# Interface mutations in a minibinder against phenylglyoxylate dehydrogenase subunit beta

The target was subunit beta of NADH-dependent phenylglyoxylate dehydrogenase from Clostridia.

Target sequence: MKIVKSRPDLCTGCGACMIACSKVLYKVEDPDKSAIRIKERPGAESGYDIFVCNHCGKCISICSVEAIYKAKNGAVRIDAEKCVGCYMCVGFCPEQAMFVHKDINEPIKCIACGACVRACPTGAIYLEEQD

Starting binder sequence: VRVEELIRILRSGNIERIIEAVEELVERVDEIPEADILRISNILSKVLRRYRRRRPREILVYRFRYLFRRFFPEYYLRVLRQIREPVPA

Computed backbone of the complex, before any changes:
């Protein structure tokens, strides 16, 4: 399957990826409901950090209620009906790419749909085949 | 605190005793040896799994989040930065 990869040096911070992602996942244009996040680097460093899931599956092993699974296409997904909202998966994510929102019980997580890549004007994110 | 006794109770089938043991873990969290934190966390995860569809689930999740905060504060900060929820009085 294809997963989202990043070239942070090409990111301009425009936020188009976050708008596209939240629209797919939650049918709203809200960066706080995006599974990809752009943050300006702190201090004197210029540029942006990009936080996006690589579908490594660590969260599957963390989840005590088995709400997180690998779908047939290889994407790691959350079953919102099984999730109890303990947020251990958010805290232990190696990529820091799982997010919490006050109005959503389960963590916000990438589904490998590619909408963020299609929205990016600079190629700072792209799809790469993952074995 | 007697970690081995609390672990035995957490592994039992007696939900009332399990809730009492979880409450004791919460009350005495500063007395839990660092060497036992991972083992206790693993057992608590199994308790959550066993009772995920039963009446005490909400109580167990609430207490688990508190213990997660105390056991793994650096990882819990990632959660707090996103929610900004006030601590209940």
């Amino acid at each position: 399957m294809k997963i989202v990869k990043s070239r942070p040096d090409l990111c301009t911070g425009c936020g188009a990826c976050m708008i596209a992602c939240s629209k797919v996942l939650y049918k709203v244009e809200d960066p706080d409901k995006s599974a990809i996040r752009i943050k300006e680097r702190p201090g004197a460093e210029s540029g942006y950090d990009i936080f996006v899931c690589n579908h490594c599956g660590k969260c599957i092993s963390i989840c005590s209620v088995e709400a997180i699974y690998k779908a047939k296409n290889g994407a790691v997904r959350i079953d919102a009906e099984k999730c109890v909202g303990c947020y251990m998966c958010v805290g232990f994510c190696p990529e820091q790419a799982m997010f919490v929102h006050k109005d959503i019980n389960e963590p916000i997580k990438c589904i490998a749909c590619g909408a963020c890549v299609r929205a990016c004007p600079t190629g700072a994110i792209y799809l790469e085949e993952q074995d | 605190v007697r970690v081995e006794e609390l672990i035995r109770i957490l592994r039992s089938g007696n939900i009332e005793r399990i809730i009492e043991a979880v409450e004791e873990l919460v009350e005495r969290v500063d007395e839990i040896p660092e060497a036992d934190i991972l083992r206790i966390s693993n057992i608590l995860s199994k308790v959550l799994r066993r009772y995920r569809r039963r009446r005490p689930r909400e109580i167990l999740v609430y207490r688990f989040r508190y213990l997660f905060r105390r056991f793994f504060p650096e990882y819990y900060l990632r959660v707090l930065r996103q929610i900004r929820e006030p601590v209940p009085a």

All effects on binding were estimated from computed structures, and neither was checked by experiment.

## 1. Leucine in place of Arg65 and tryptophan in place of Gln82

In the starting binder, Arg65 hydrogen-bonded to the backbone of target Gly85 and lay against Cys86, while Gln82 bonded to the backbone of target Val100 and touched Phe99. The mutant with leucine and tryptophan at these respective positions scored below the parent sequence. It could not be placed reliably on the target. Lost backbone bonds were a plausible cause, but neither mutation could be blamed individually.

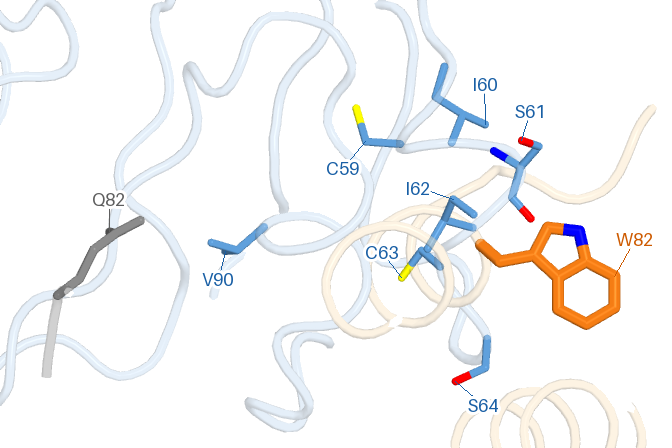
Tryptophan (orange) in place of binder Gln82 (gray), overlaid on the parent pose, with target Cys59 to Ser64 and Val90 (blue). In every panel, a dashed line is a polar contact in that particular model; some don't hold up in repeat predictions, and the text doesn't count them.

## 2. Glutamine in place of Ser45

Ser45, in the binder's third helix, rested against target Ser64. Glutamine in its place was predicted to boost binding greatly, and this mutant became the parent sequence. Gln45 hydrogen-bonded to the backbones of target Ile62 and Ser64 and to the Ser64 side chain, and packed against Ser64, Cys86 and Met88. Its length apparently brought an amide to polar groups that serine could not reach. Nearby, binder Ser41, Asn42 and Leu48 gained contacts with target Met88, Ser64 and Val84, respectively, although binder Arg49 lost its salt bridge to target Glu66.

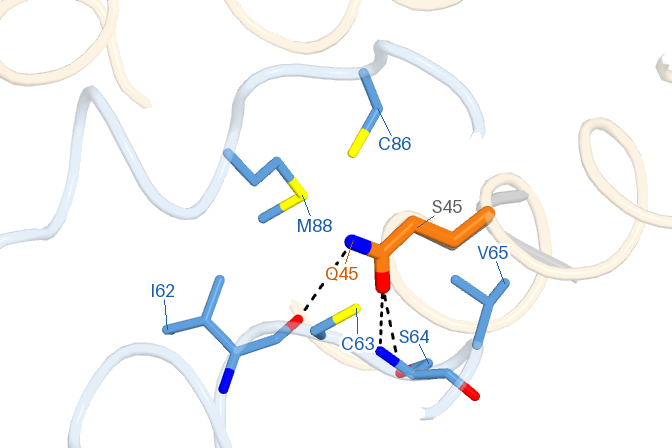
Glutamine in place of binder Ser45, with the earlier binder overlaid on the new pose, near target Ile62, Ser64, Cys86 and Met88.

## 3. Methionine in place of Gln45

Binder Gln45 combined hydrogen bonds to target Ile62 and Ser64 with close packing. With methionine there, the mutant scored far below the parent sequence. Methionine still touched target Ser64, Cys86 and Met88 but formed no hydrogen bonds, and binder Asn42 lost its bond to target Ser64. Filling the space therefore seemed insufficient without the amide.

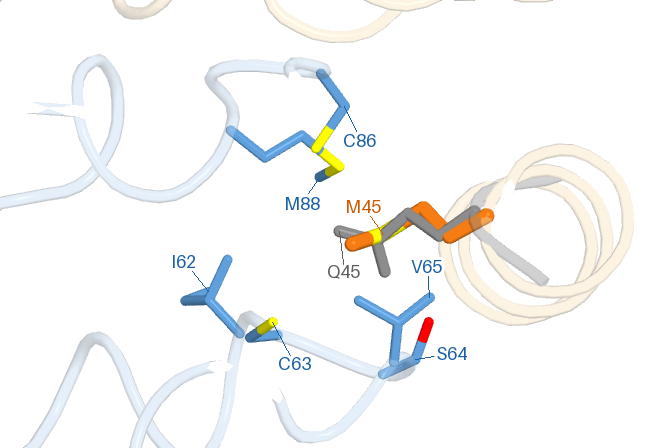
Methionine in place of binder Gln45, beside target Ile62, Ser64, Cys86 and Met88.

## 4. Leucine in place of Tyr75

Tyr75, in the binder's fifth helix, lay against target Gly91 and Phe92. Leucine left predicted binding essentially unchanged and was not carried forward. It touched the same residues, suggesting that the position needed nonpolar bulk more than a ring or hydroxyl.

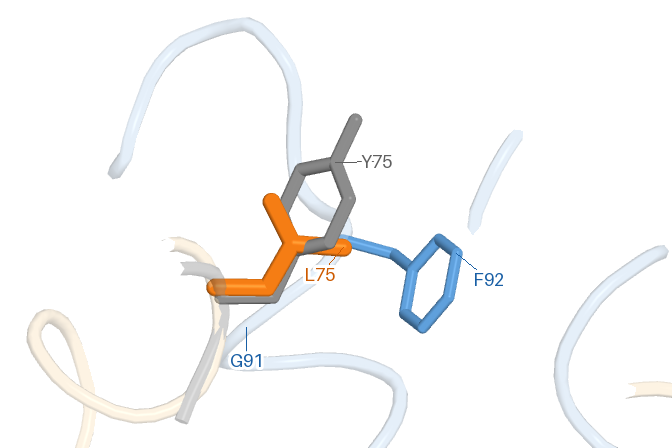
Leucine in place of binder Tyr75, beside target Gly91 and Phe92.

## 5. Serine in place of Phe72

From a binder loop, Phe72 contacted target Phe92. The mutation to serine was predicted to diminish binding. Ser72 only grazed target Gly91, and binder Tyr75 also lost contact with target Phe92. A small polar side chain probably left that aromatic ring poorly covered.

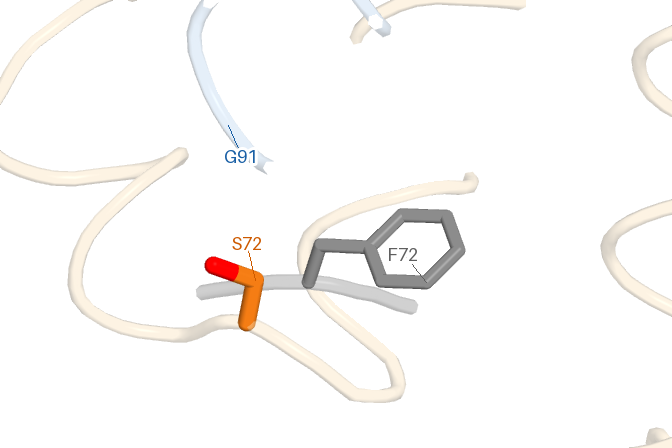
Serine in place of binder Phe72, with the earlier binder overlaid on the new pose, near target Gly91.

## 6. Asparagine in place of Gln45

Asparagine retained the amide through which binder Gln45 bonded to target Ile62 and Ser64, on a side chain one carbon shorter. This mutant scored far below the parent sequence. No dependable bound arrangement emerged, so its contacts were unknown, but the result suggested that the amide needed glutamine's reach.

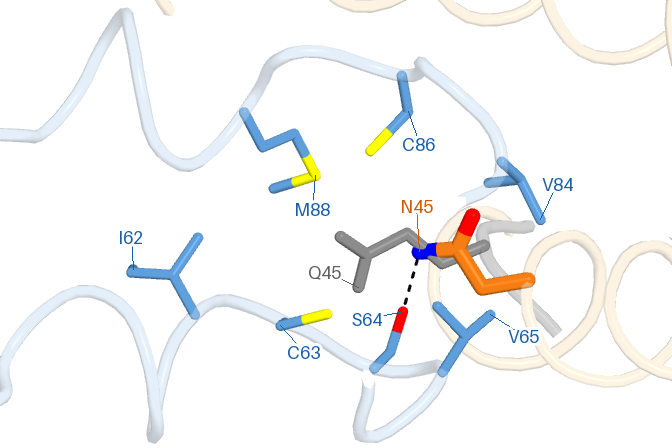
Asparagine in place of binder Gln45, with target Ile62, Ser64, Cys86 and Met88.

## 7. Leucine in place of Gln45

Leucine put a branched hydrocarbon where binder Gln45 had engaged target Ile62, Ser64, Cys86 and Met88. Predicted binding diminished, though less severely than with methionine or asparagine. Leu45 touched target Ser64 and Cys86 without hydrogen bonding, again pointing to the value of glutamine's polar tip. New contacts from binder Arg49 to target Lys82, and from binder Arg57 to target Cys83 and Val84, may have softened the loss.

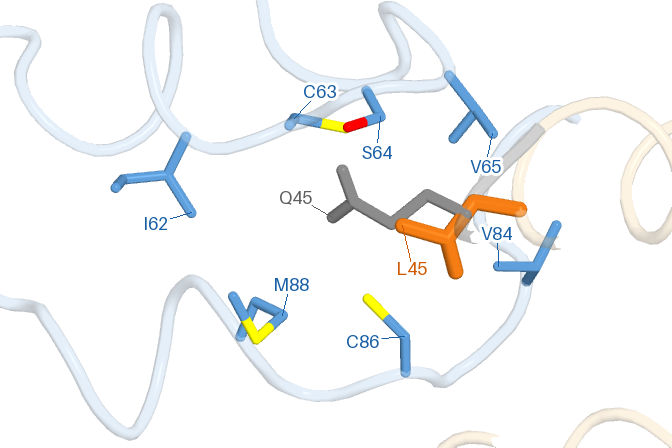
Leucine in place of binder Gln45, among target Ile62, Ser64, Val84, Cys86 and Met88.

## 8. Lysine in place of Arg52

The binder's loop residue Arg52 made only glancing contact with target Glu81. The lysine mutant scored above the parent sequence and succeeded it, carrying both Gln45 and Lys52 forward. Lys52 hydrogen-bonded to the backbones of target Ala80, Glu81 and Cys83. Since the charge was unchanged, the gain probably came from shape, with a compact ammonium group fitting among the target loop's carbonyls better than a broad, flat guanidinium.

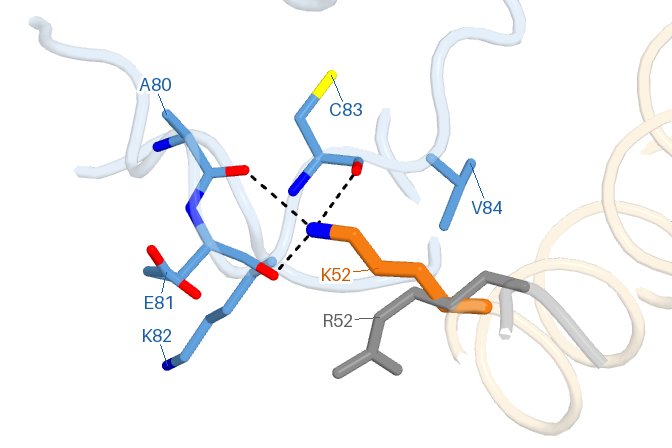
Lysine in place of binder Arg52, beside target Ala80 to Val84.

## 9. Tyrosine in place of Phe64 and valine in place of Tyr75

Phe64, in the binder's fourth helix, sat against target Cys86 and Met88, while binder Tyr75 met target Gly91 and Phe92. Together, the two mutations were predicted to diminish binding sharply. Tyr64 and Val75 kept those partners, but binder Gln45 lost its bond to target Ile62 and its contact with Met88. An added hydroxyl in a nonpolar site, or valine's smaller bulk, may have shifted the fit; their effects could not be separated.

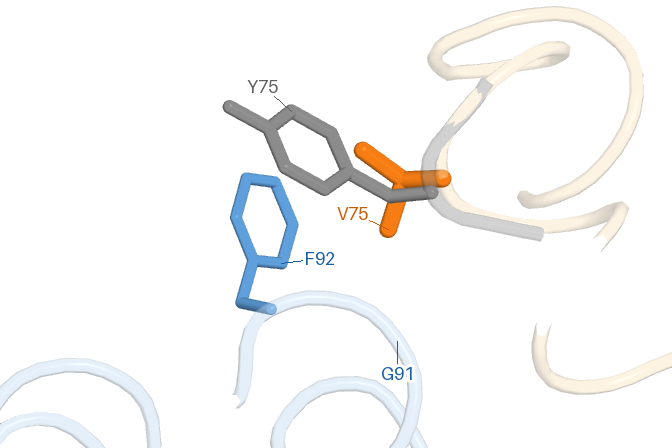
Valine in place of binder Tyr75, beside target Gly91 and Phe92.

## 10. Leucine in place of Phe64

The ring of binder Phe64 covered the sulfur-containing target residues Cys86 and Met88. With leucine instead, the design scored far below the parent sequence. Leu64 reached only Cys86, and binder Phe68 lost contact with target Tyr87 and Phe92. The phenyl ring probably both spanned the patch and supported neighboring packing.

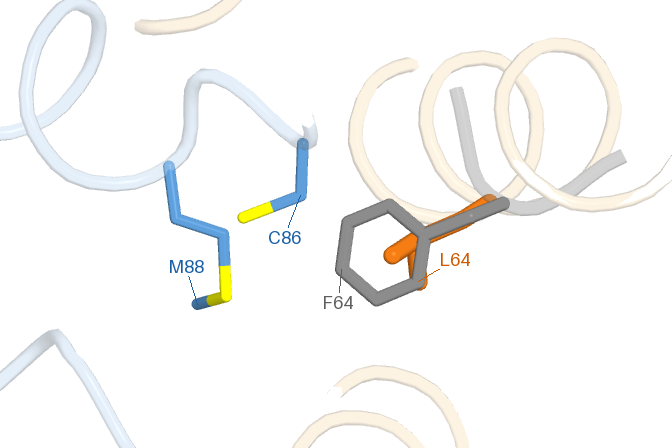
Leucine in place of binder Phe64, beside target Cys86 and Met88.

## 11. Leucine in place of Phe64 and alanine in place of Phe68

Binder Phe64 contacted target Cys86 and Met88, and Phe68, one helical turn along, contacted target Tyr87, Met88 and Phe92. Replacing both rings was predicted to diminish binding greatly. The mutant's position on the target was uncertain. Loss of hydrophobic surface was a likely cause, although Leu64 alone had been so damaging that the cost of Ala68 remained unclear.

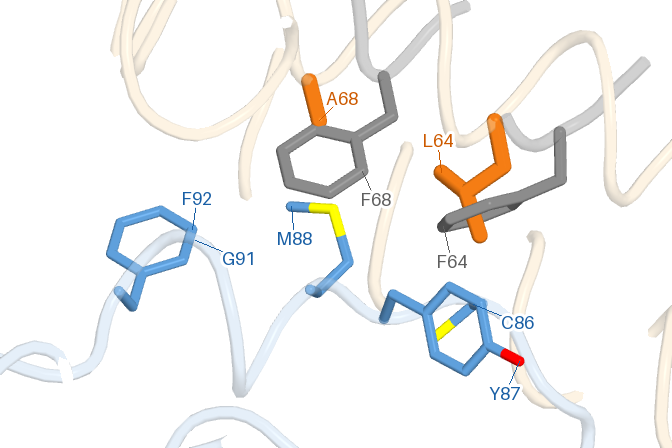
Leucine and alanine in place of binder Phe64 and Phe68, with target Cys86, Tyr87, Met88 and Phe92.

## 12. Aspartate in place of Gln45 and lysine in place of Arg84

Whereas binder Gln45 bonded to target Ile62 and Ser64, binder Arg84, in the fifth helix, merely brushed target Asp32. The double mutant scored far below the parent sequence and yielded no trustworthy complex. Aspartate was the likelier cause, being short, charged and unable to donate hydrogen bonds to backbone carbonyls, but neither mutation was tested alone.

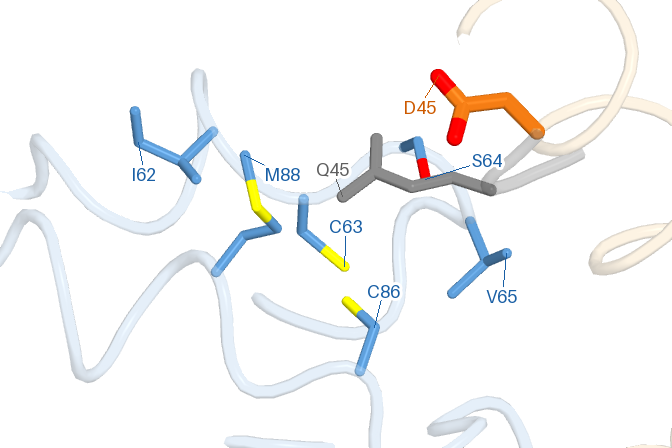
Aspartate in place of binder Gln45, with target Ile62, Ser64, Cys86 and Met88.

## 13. Leucine in place of Arg78

Arg78, in the binder's fifth helix, hydrogen-bonded to the backbones of target Gly91 and Cys93 and lay against Gly91 and Gln96. Leucine strongly diminished predicted binding. It made no persistent target contact, and packing by binder Gln45, Arg49 and Phe68 also receded. Arginine's long reach and hydrogen-bond donors apparently secured this helix to the target.

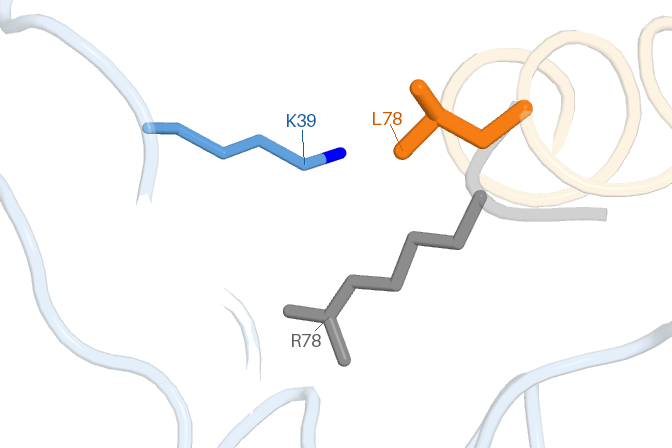
Leucine in place of binder Arg78, with the earlier binder overlaid on the new pose and target Lys39 drawn.

## 14. Lysine in place of Arg65

In the parent sequence, Arg65 bonded to the backbone of target Gly85 and leaned on Tyr87. The lysine mutant scored far below it, and no reliable binding geometry was found. Positive charge alone thus seemed inadequate. In contrast to binder position 52, this site probably required arginine's length or its planar guanidinium group.

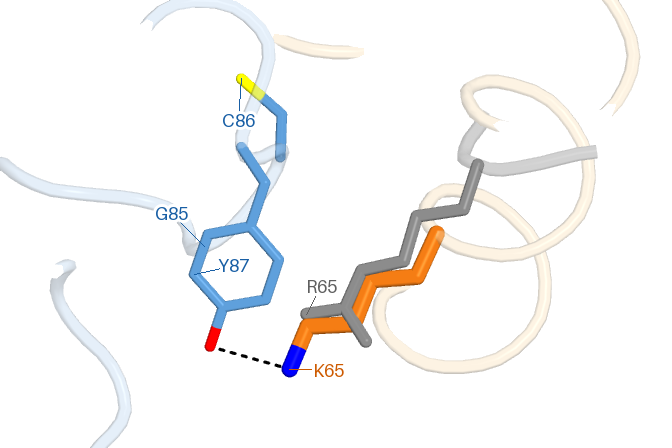
Lysine in place of binder Arg65, with target Gly85, Cys86 and Tyr87.

## 15. Asparagine in place of Phe72

Asparagine introduced an amide where binder Phe72 had met target Phe92. The mutation was predicted to diminish binding substantially. Asn72 scarcely reached target Gly91 and Gln96, and although binder Phe71 gained contact with target Phe92, binder Lys52 lost its bond to target Ala80. As with serine, a smaller polar residue seemed a poor substitute for the ring.

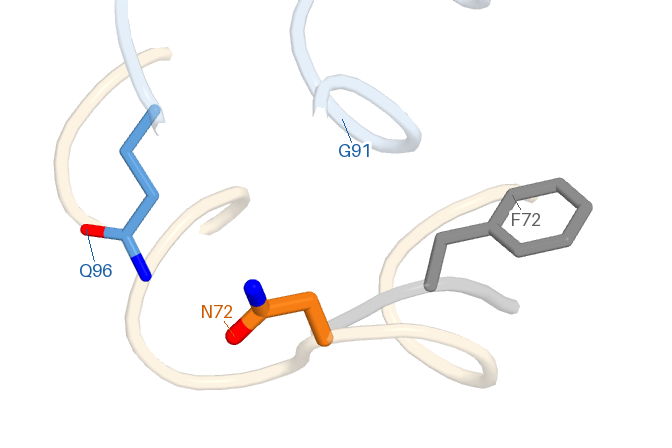
Asparagine in place of binder Phe72, with the earlier binder overlaid on the new pose, near target Gly91 and Gln96.

## 16. Valine in place of Leu48 and histidine in place of Arg65

Leu48, in the binder's third helix, touched target Val84, and binder Arg65 engaged target Gly85 and Tyr87. The combined mutant scored far below the parent sequence. Val48 preserved its contact, whereas His65 only skimmed target Cys86. The lost arginine interactions offered the simplest explanation, consistent with the lysine mutant, although a contribution from valine could not be excluded.

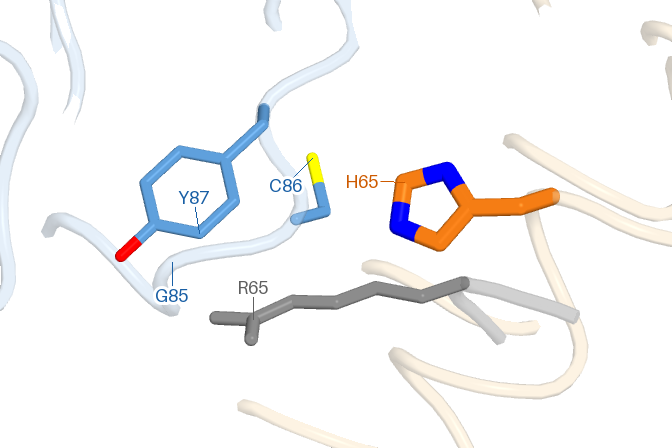
Histidine in place of binder Arg65, beside target Gly85, Cys86 and Tyr87.

## 17. Alanine in place of Ile37 and arginine in place of Asn42

Within the binder's third helix, Ile37 had no consistent target contact, while Asn42 touched and hydrogen-bonded to target Ser64. The paired mutations were predicted to boost binding, and both entered the parent sequence. Ala37 remained without a steady partner. Arg42 reached the backbone of target Ser61 and bonded to Ser64 through its own backbone, and the distant binder residue Val87 gained contacts with target Asp32. Arginine's added reach may have helped, but the benefit could be assigned only to the pair.

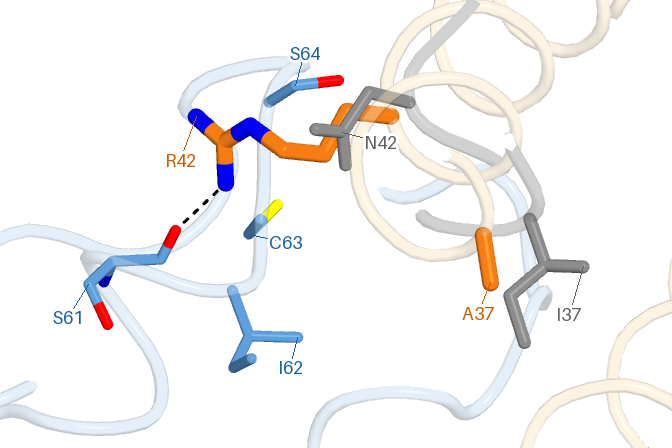
Alanine and arginine in place of binder Ile37 and Asn42, with target Ser61 to Ser64.

## 18. Isoleucine in place of both Lys46 and Arg49

Also in the third helix, binder Lys46 lightly touched target Ser64 and Val65, and binder Arg49 rested on Val65. The double isoleucine mutant scored about level with the parent sequence, which was retained. Ile46 packed against target Ser64, and Ile49 against target Val65, Lys82 and Val84. The contacts did not explain why this extra packing brought no advantage.

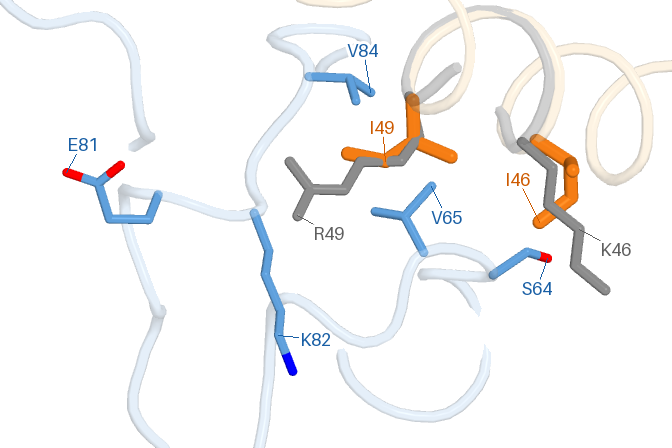
Isoleucine in place of binder Lys46 and Arg49, beside target Ser64, Val65, Lys82 and Val84.

## 19. Glutamate in place of Gln82

Gln82, in the binder's fifth helix, bonded to the backbones of target Met98 and Val100 and touched Phe99. Glutamate made little difference to predicted binding and was not adopted. It kept the Val100 bond and packed against Phe99 and Val100, but lost the Met98 bond, which was presumably dispensable or offset by the new packing.

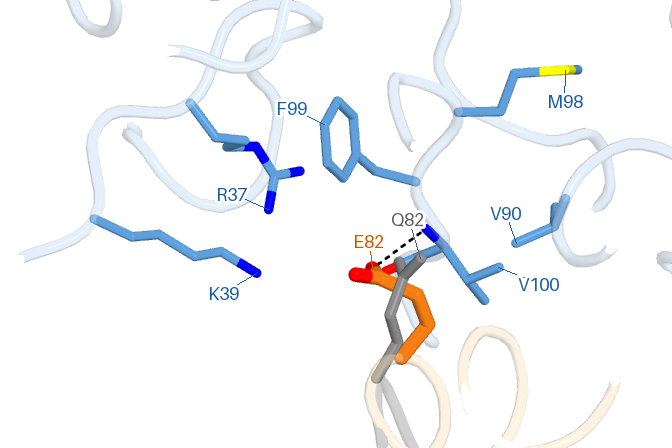
Glutamate in place of binder Gln82, near target Arg37, Lys39, Met98, Phe99 and Val100.

## The final design and the preferences of the target

The best design was mutant 17, which scored far above the starting binder. It carried alanine in place of Ile37, arginine in place of Asn42, glutamine in place of Ser45 and lysine in place of Arg52.

Final binder sequence: VRVEELIRILRSGNIERIIEAVEELVERVDEIPEADALRISRILQKVLRRYKRRRPREILVYRFRYLFRRFFPEYYLRVLRQIREPVPA

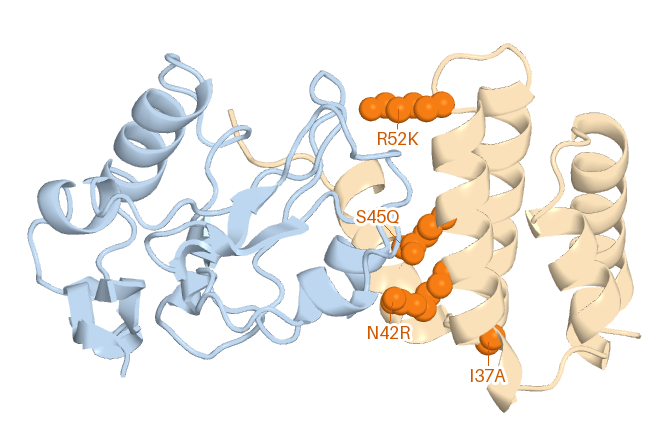
The whole final complex, with the target pale blue, the binder pale orange and side chains differing from the start as orange spheres.

The predictions favored a binder that covered the target's hydrophobic patch of Cys86, Tyr87, Met88 and Phe92 with large nonpolar side chains. Binder Phe64, Phe68 and Phe72 filled this role, although Phe68 was never mutated alone. Leucine at binder position 64 and small polar residues at 72 were disfavored, whereas position 75 accepted either tyrosine or leucine.

Around that patch, the predictions favored side chains of the proper length and shape to hydrogen-bond with the target's backbone. These were binder Gln45 for target Ile62 and Ser64, Lys52 for the target loop around Glu81 and Cys83, Arg65 for target Gly85, and Arg78 for target Gly91 and Cys93. Binder Arg42, which reached target Ser61, was favored together with Ala37, while binder positions 46, 49 and 82 tolerated some change. In the models, the mutations to avoid were those that removed or displaced the key donors, including such apparently conservative choices as asparagine in place of Gln45 and lysine in place of Arg65.